Substitutions in an antibody Fv designed against elongation factor 1-beta

The target was elongation factor 1-beta from Candidatus Micrarchaeota: MSDEYNVAAQVKIYVDDPASLPSVKAGIEKVTKVQKFWEEDLGFGIKVLKANLLLKDSEGGMDKIEQNIREVKGVSEFEVESVTRLV

The starting Fv, numbered sequentially along its heavy (H:) and light (L:) chains, was: VH: EVQLVESGGGLVQPGGSLRLSCAASGFTFSDYGIHWVRKAPGKGLEWVARIDPEYGSTRYADSVKGRFTISADTSKNTAYLQMNSLRAEDTAVYYCSRFRIRGGSYDEYWGQGTLVTVSS VL: DIQMTQSPSSLSASVGDRVTITCRASQDFEIFVAWYQEKPGKAPKLLIYSSSKLQSGVPSRFSGSRSGTDFTLTISSLQPEDFATYYCQQYIYGYMTFGQGTKVEIK

In silico complex, binder last:
């Protein structure tokens, strides 16, 4: 099994409270490799957290990471926008 | 057993004040948002306010902003709604609810409510 | 503003009838819509979450659906205990918004 990151995923992360964003980011970084975070404006002053994640197929891939992220305190929902295998 | 018990309702004159309490037990208080939701006679449910007991952040409906203050005391597992400058339209049963969305699912529980009557 | 516009405000129905209640959200937020049942003197009861998912312990005659910002609650065969007021509700970033409610009354 390769130990290299070979999958990239762009994800959308809904949080309970924007005040928890620093804590949520830290929690996600503990359970997955994050290439970057950014915020997208949904309108009405509401922003969603987005991330590019780097994953390893050898460690259960997207299913494992989705489970771990949903358990991060302050995460209300998690959506996968795209998944790309890295060459 | 999860419990939420509202108290502090009563009869008050317009311009008066009341403080509602929501005493919680049977769950980790700081893991949930605490909400006040009211039901006025002949009207539907209206969200009033929210507090996150861990981070202390608050939110208010426009109808109560500047008049109501939500707070929490985590050492007593209790949330409060301080209601000032009360108006007749604030007459309602006030429910306290603990609430979060976890993994897409609603994790929620409601108290039985306390009646506030604002009348001259 | 985040708003939920619910219709009808009331309806009359008989036991066994199919009942449909609709709600329109002011914004196209994908999935944070729920349906609640309220009976006099009791706290609201969650029926449907995530627009179409049935809450545990809720009878299968209740269903929810979504088309864009339009949401529907359906009771396939109305039972005596279903005479109540129903609300759609949206929750996002700590803001909880209810529809105006639909009172389902015995015909």
């Amino acid at each position: 099994m390769s130990d290299e990151y070979n999958v990239a995923a762009q994800v959308k992360i809904y949080v309970d409270d924007p005040a928890s964003l620093p804590s949520v980011k830290a929690g996600i970084e503990k359970v997955t490799k994050v290439q970057k975070f950014w915020e997208e404006d949904l309108g009405f002053g509401i922003k969603v957290l987005k991330a590019n994640l780097l994953l390893k197929d050898s460690e259960g891939g997207m299913d494992k990471i989705e489970q771990n992220i949903r358990e991060v305190k302050g995460v209300s929902e998690f959506e996968v926008e795209s998944v790309t295998r890295l060459v | 057993e999860v419990q939420l018990v509202e108290s502090g309702g009563g009869l008050v004159q317009p311009g008066g004040s009341l403080r509602l309490s929501c005493a919680a037990s049977g769950f980790t208080f700081s893991d949930y948002g605490i909400h006040w939701v009211r039901k006025a006679p002949g009207k539907g449910l209206e969200w009033v306010a929210r507090i996150d007991p861990e981070y202390g952040s608050t939110r208010y409906a426009d109808s109560v902003k500047g008049r109501f203050t939500i707070s929490a005391d985590t050492s007593k597992n209790t949330a409060y709604l301080q209601m000032n400058s009360l108006r007749a339209e604030d007459t309602a049963v006030y429910y306290c609810s603990r609430f979060r969305i976890r993994g897409g699912s609603y994790d929620e529980y409601w108290g039985q409510g306390t009646l506030v009557t604002v009348s001259s | 503003d985040i708003q939920m516009t619910q219709s009808p405000s009331s309806l009359s129905a008989s036991v066994g009838d199919r009942v449909t209640i609709t709600c329109r959200a002011s914004q196209d937020f994908e999935i944070f819509v729920a349906w609640y049942q309220e009976k006099p003197g009791k706290a609201p009861k969650l029926l449907i979450y995530s627009s179409s998912k049935l809450q545990s312990g809720v009878p299968s005659r209740f269903s929810g659906s979504r088309s864009g910002t339009d949401f529907t609650l359906t009771i396939s065969s109305l039972q005596p205990e279903d005479f109540a007021t129903y609300y759609c509700q949206q929750y996002i970033y700590g803001y909880m918004t209810f529809g105006q409610g639909t009172k389902v009354e015995i015909k």

All structures, and all judgments of whether binding rose, fell or held, were computed rather than measured.

The first candidate carried H:R50E in CDR-H2, where H:Arg50 formed a salt bridge with target Asp17. Predicted affinity decreased sharply. The complex could not be modelled reliably, probably because the substitution replaced an attraction with repulsion from target Asp16 and Asp17.

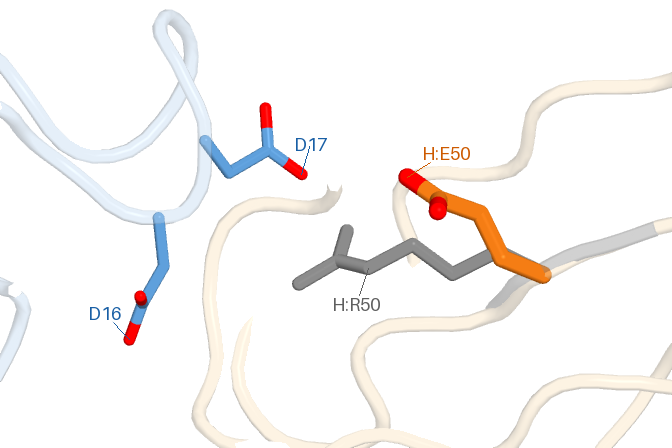
H:R50E laid onto the earlier pose beside target Asp16 and Asp17, with the old side chain gray, the new one orange and target residues blue. Dashes in these pictures mark polar contacts in a single prediction; the text goes by what most predictions agree on, which may be fewer bonds.

H:R50L replaced the same salt-bridging arginine with a hydrophobic residue. Predicted binding was weaker, and the pose was uncertain. Leucine introduced no repulsion, which suggested that losing the positive charge was costly in itself.

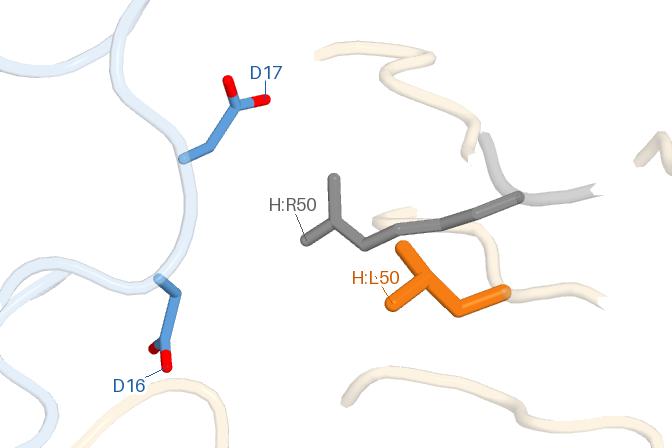
H:R50L with target Asp16 and Asp17.

In CDR-L1, L:I31K altered an isoleucine that lay against target Glu77. Predicted affinity was essentially unchanged, and the starting design remained the incumbent, or best design so far. The lysine formed a salt bridge with target Glu79 but also approached target Lys12, so attraction and repulsion may have cancelled.

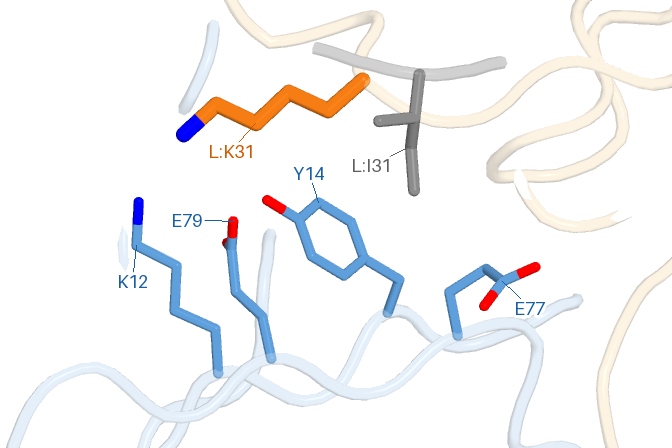
L:I31K with target Lys12, Tyr14, Glu77 and Glu79.

L:I92R changed a CDR-L3 residue that rested on target Ile46. Predicted affinity decreased, and no dependable pose emerged. A charged side chain was probably a poor partner for the hydrophobic patch around target Leu42 and Ile46.

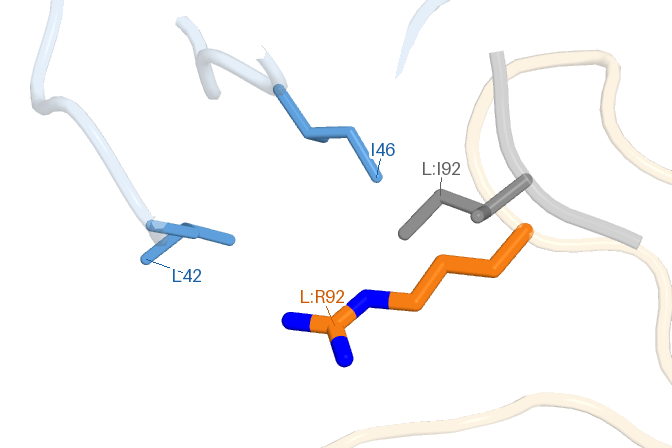
L:I92R with target Leu42 and Ile46.

The neighboring L:Tyr93, substituted in L:Y93K, contacted target Val15, Pro18, Ile46 and Lys47 and hydrogen-bonded to the backbone of target Lys47 and Val48. This candidate had weaker predicted binding. Its placement was unresolved, but lysine presumably could not reproduce the ring's broad packing and would have brought positive charge near target Lys47.

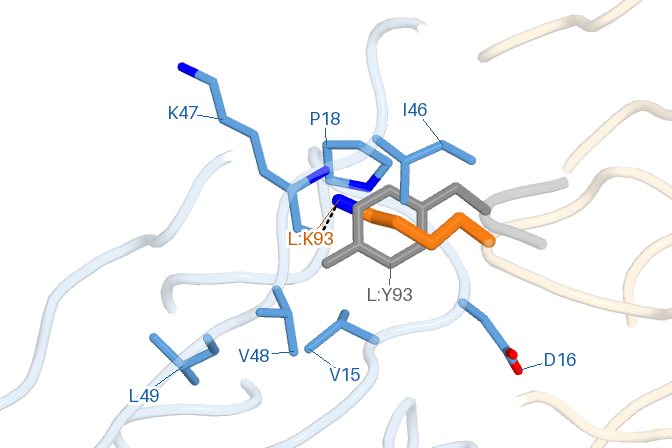
L:Y93K with target Val15, Asp16, Pro18 and Ile46 through Leu49.

H:R50V exchanged the arginine paired with target Asp17 for a short, branched residue. Predicted affinity fell, and the model gave no trustworthy binding geometry. Like leucine, valine offered the aspartate no complementary charge, the likely cause of the decrease.

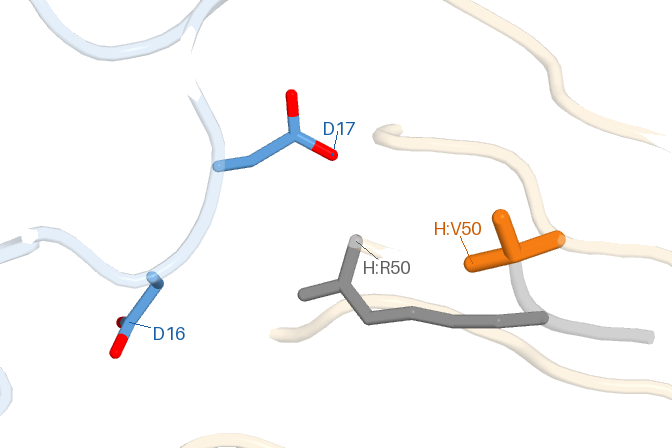
H:R50V with target Asp16 and Asp17.

H:S57D, also in CDR-H2, replaced a serine that hydrogen-bonded to target Asp17. Binding was predicted to be weaker. The pose was uncertain, although exchanging a hydrogen-bond donor for a carboxylate would be expected to repel the target aspartate.

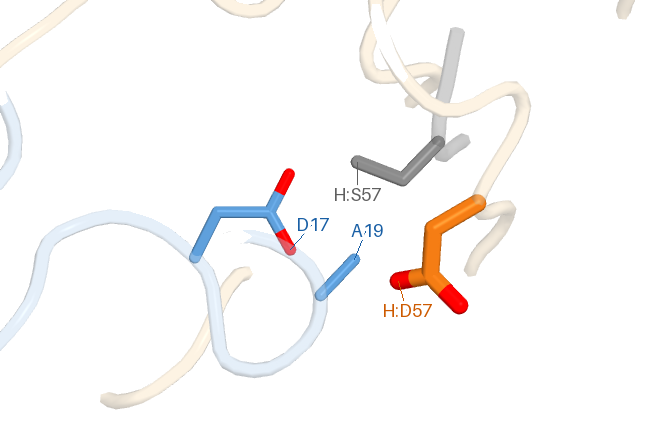
H:S57D with target Asp17 and Ala19.

In CDR-H3, H:I101T changed an isoleucine that packed against target Ser76. Predicted affinity increased, and the candidate became the incumbent. The pose shifted, with the threonine contacting target Lys73 and forming a backbone-to-backbone hydrogen bond with target Gly74. H:Arg50 switched its salt bridge from target Asp17 to Asp16. H:Asp52 left its unfavorable position near target Asp17 and paired with target Lys73, which lost H:Asp31 but gained contact with H:Tyr55. The smaller, more polar residue may have allowed a better fit along this polar stretch of the target.

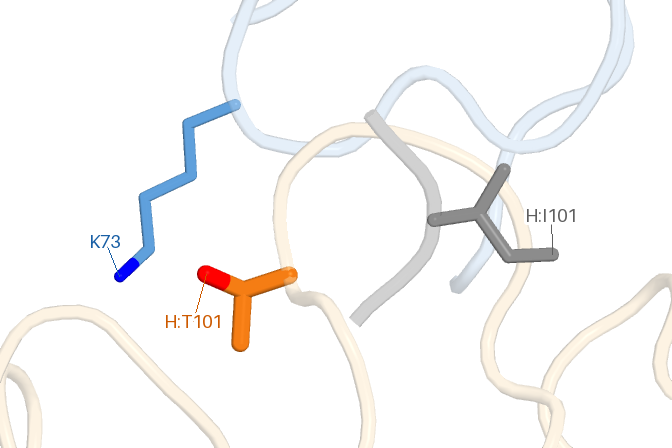
H:I101T with target Lys73, the old binder laid onto the new pose.

On this background, H:R50H replaced the arginine that now paired with target Asp16. Predicted binding was much weaker, and the complex could not be placed with confidence. Histidine is shorter and mostly neutral at physiological pH, so it probably failed to sustain the salt bridge, like the other replacements here.

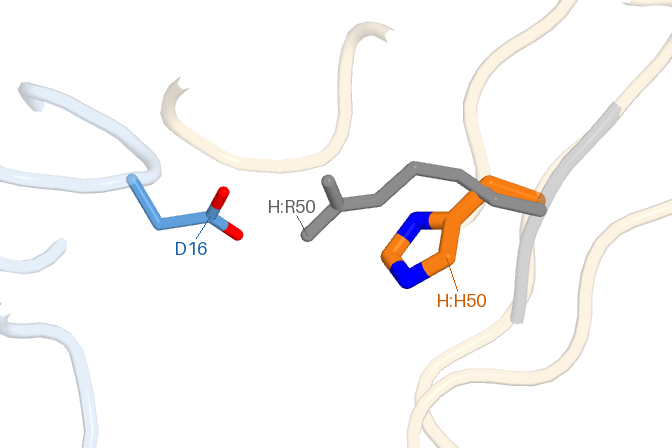
H:R50H laid onto the earlier pose beside target Asp16.

H:R59Q removed another CDR-H2 arginine, which formed a salt bridge with target Asp17. A decrease in predicted affinity followed. The glutamine made no persistent contact, and the bridge between H:Arg50 and target Asp16 also disappeared, although H:Arg102 gained a hydrogen bond to the backbone of target Glu71. The two CDR-H2 arginines appeared to hold the acidic loop together.

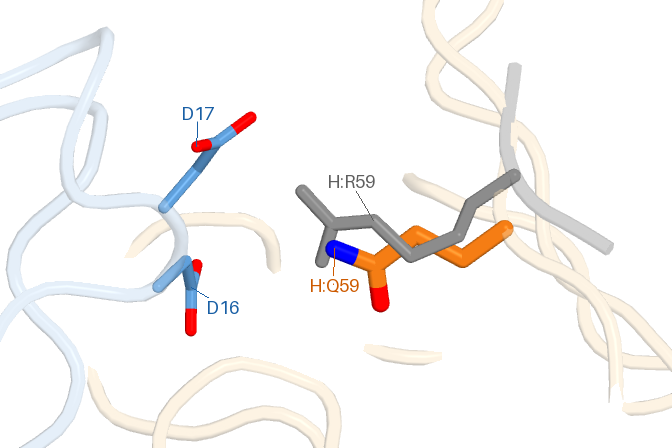
H:R59Q with target Asp16 and Asp17.

L:Q27I altered a CDR-L1 glutamine lying against target Phe44. Predicted binding stayed about the same, and the incumbent was retained. The isoleucine did not engage the target steadily, while H:Arg102 again reached the backbone of target Glu71. The glutamine's contact may therefore have contributed little.

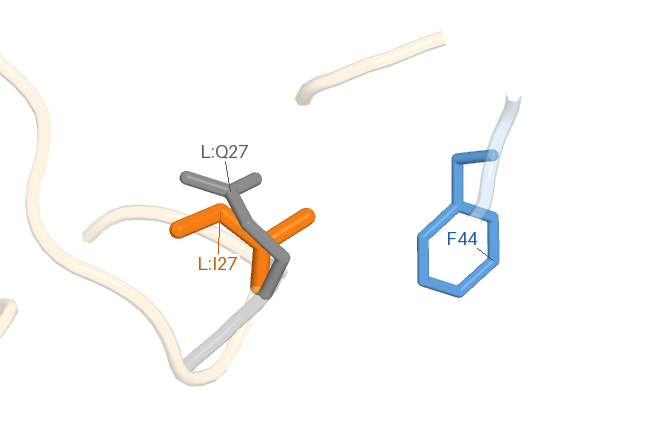
L:Q27I with target Phe44.

L:F32A removed a CDR-L1 aromatic ring that contacted target Tyr14, Glu77 and Glu79. Predicted binding was stronger, and the substitution was carried forward with H:I101T. The alanine still touched target Glu77, and L:Ile31 took over the packing against target Tyr14 and Glu79. L:Glu30 lost a hydrogen bond to target Tyr14 but also its proximity to the like-charged Glu79. Removing bulk probably let the loop settle more favorably against the target's strands.

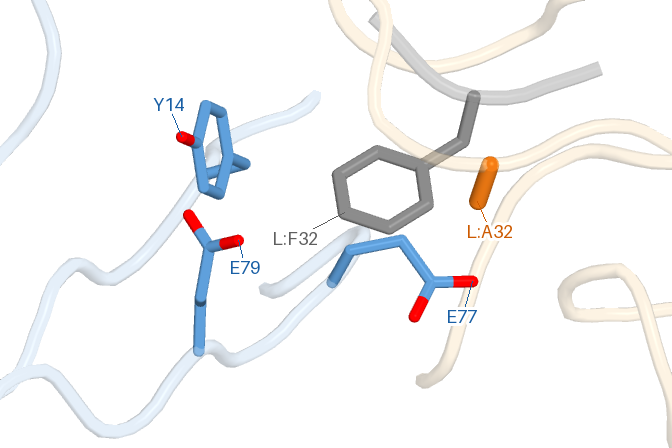
L:F32A with target Tyr14, Glu77 and Glu79.

H:S105R replaced a CDR-H3 serine that hydrogen-bonded to target Asp16. Predicted affinity increased, making this candidate the incumbent. The arginine itself had no stable target contact. Target Lys73 regained H:Asp31 and lost H:Asp52, which returned to the vicinity of target Asp17. H:Tyr55 moved from target Lys73 to Ala19, and H:Arg59 lost its salt bridge with target Asp17. These contacts did not explain the gain, though longer-range attraction to the acidic target may have contributed.

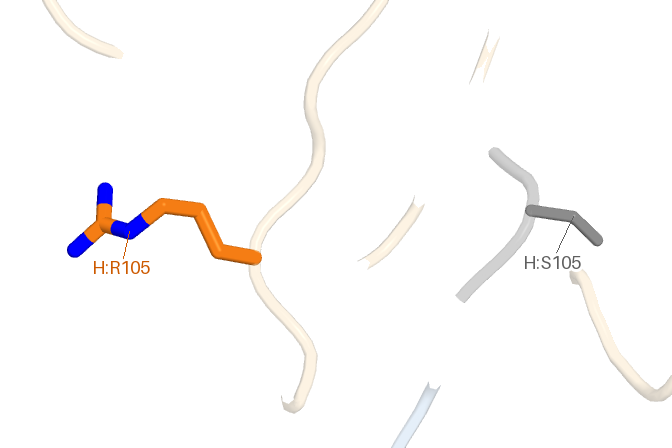
H:S105R, the old binder laid onto the new pose, with no target residue close enough to draw.

L:I31N changed the isoleucine that now packed against target Tyr14 and Glu77. Predicted affinity dropped steeply, and no reliable pose was obtained. Asparagine lacks the aliphatic length of isoleucine or of the lysine tolerated earlier, and the position may also have mattered more once the L:Phe32 ring was gone.

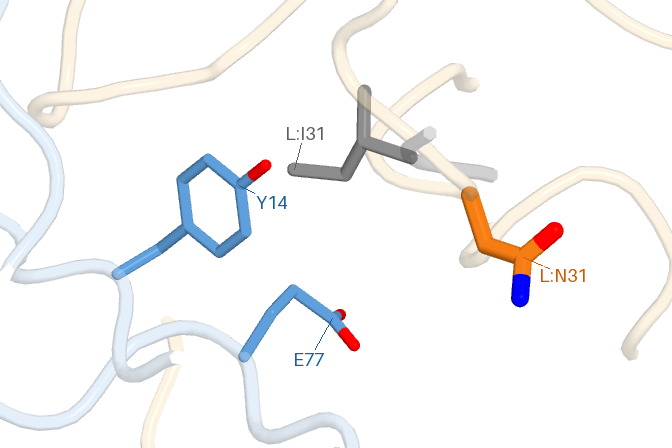
L:I31N with target Tyr14 and Glu77.

H:F99N substituted a CDR-H3 phenylalanine that had no persistent target contact. Predicted binding was far weaker. The asparagine also stayed clear of the target, yet H:Arg50 and H:Arg59 lost their bonds to target Asp16, and H:Thr101 lost its hydrogen bond to the backbone of target Ser76. The ring probably supported the binding loops from within the antibody.

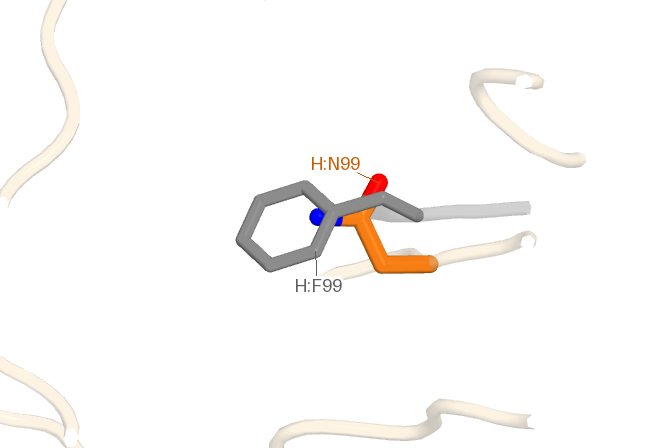
H:F99N, with no target residue close enough to draw.

L:E30A removed a CDR-L1 glutamate that formed a salt bridge with target Lys12 while lying near target Glu81. The predicted loss of affinity was large. The alanine made no lasting contact, and the bonds from H:Arg50 and H:Arg59 to target Asp16 and from H:Gly103 to target Arg70 were lost. New contacts with target Ser23 and Glu77 did not compensate. The salt bridge probably helped orient the whole Fv, outweighing the nearby repulsion.

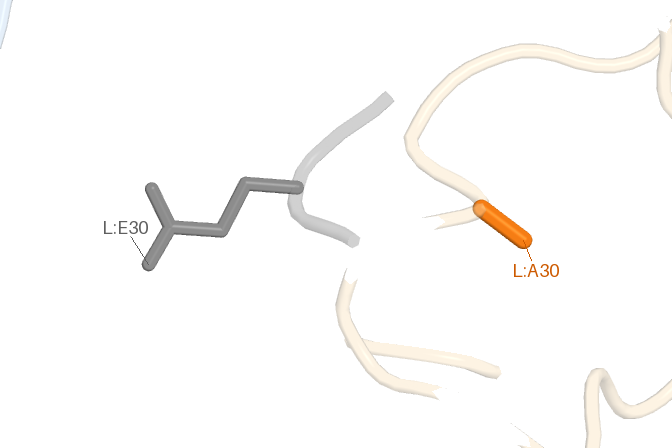
L:E30A, the old binder laid onto the new pose, with no target residue close enough to draw.

In CDR-L3, L:M96Y replaced a methionine that did not steadily touch the target. Predicted affinity decreased greatly. The tyrosine only grazed target Asp16. Light-chain contacts with target Glu77 and Glu79 appeared, but H:Thr101 lost its hydrogen bonds to target Ser76 and H:Tyr55 left target Ala19. The bulkier ring may have disturbed packing between the two chains.

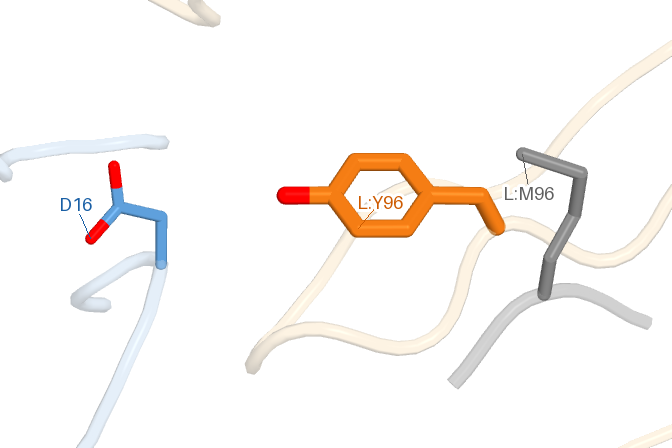
L:M96Y with target Asp16.

The best design combined H:I101T, L:F32A and H:S105R. Its predicted binding was much stronger than that of the starting Fv, and its interface was modelled with confidence.

Its sequence was: VH: EVQLVESGGGLVQPGGSLRLSCAASGFTFSDYGIHWVRKAPGKGLEWVARIDPEYGSTRYADSVKGRFTISADTSKNTAYLQMNSLRAEDTAVYYCSRFRTRGGRYDEYWGQGTLVTVSS VL: DIQMTQSPSSLSASVGDRVTITCRASQDFEIAVAWYQEKPGKAPKLLIYSSSKLQSGVPSRFSGSRSGTDFTLTISSLQPEDFATYYCQQYIYGYMTFGQGTKVEIK

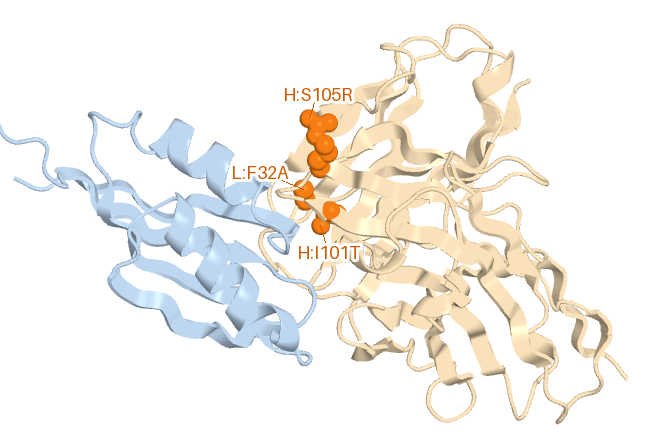
The final complex, with the target pale blue, the binder pale orange and side chains that differ from the start as orange spheres.

Overall, the predictions favored arginine at H:50 and H:59 and a neutral hydrogen-bond donor at H:57, facing target Asp16 and Asp17. They favored hydrophobic and aromatic side chains, L:Ile92 and L:Tyr93, around target Ile46. On the target's strands, they favored an acidic L:Glu30 opposite Lys12 and an aliphatic L:Ile31 against Tyr14 and Glu77, with a small residue at L:32 beside them. Threonine was preferred to isoleucine at H:101, where it ultimately hydrogen-bonded to target Ser76 alongside the backbones of H:Gly103 and H:Gly104. Arginine was preferred to serine at H:105, for reasons that remained unclear.

The predictions disfavored removing positive charge from CDR-H2 or adding negative charge near the target's aspartates, placing basic residues on its hydrophobic patch, and giving up the salt bridge to target Lys12 or the packing at L:31. They also favored keeping H:Phe99 and L:Met96, where substitutions were costly even though neither residue steadily touched the target.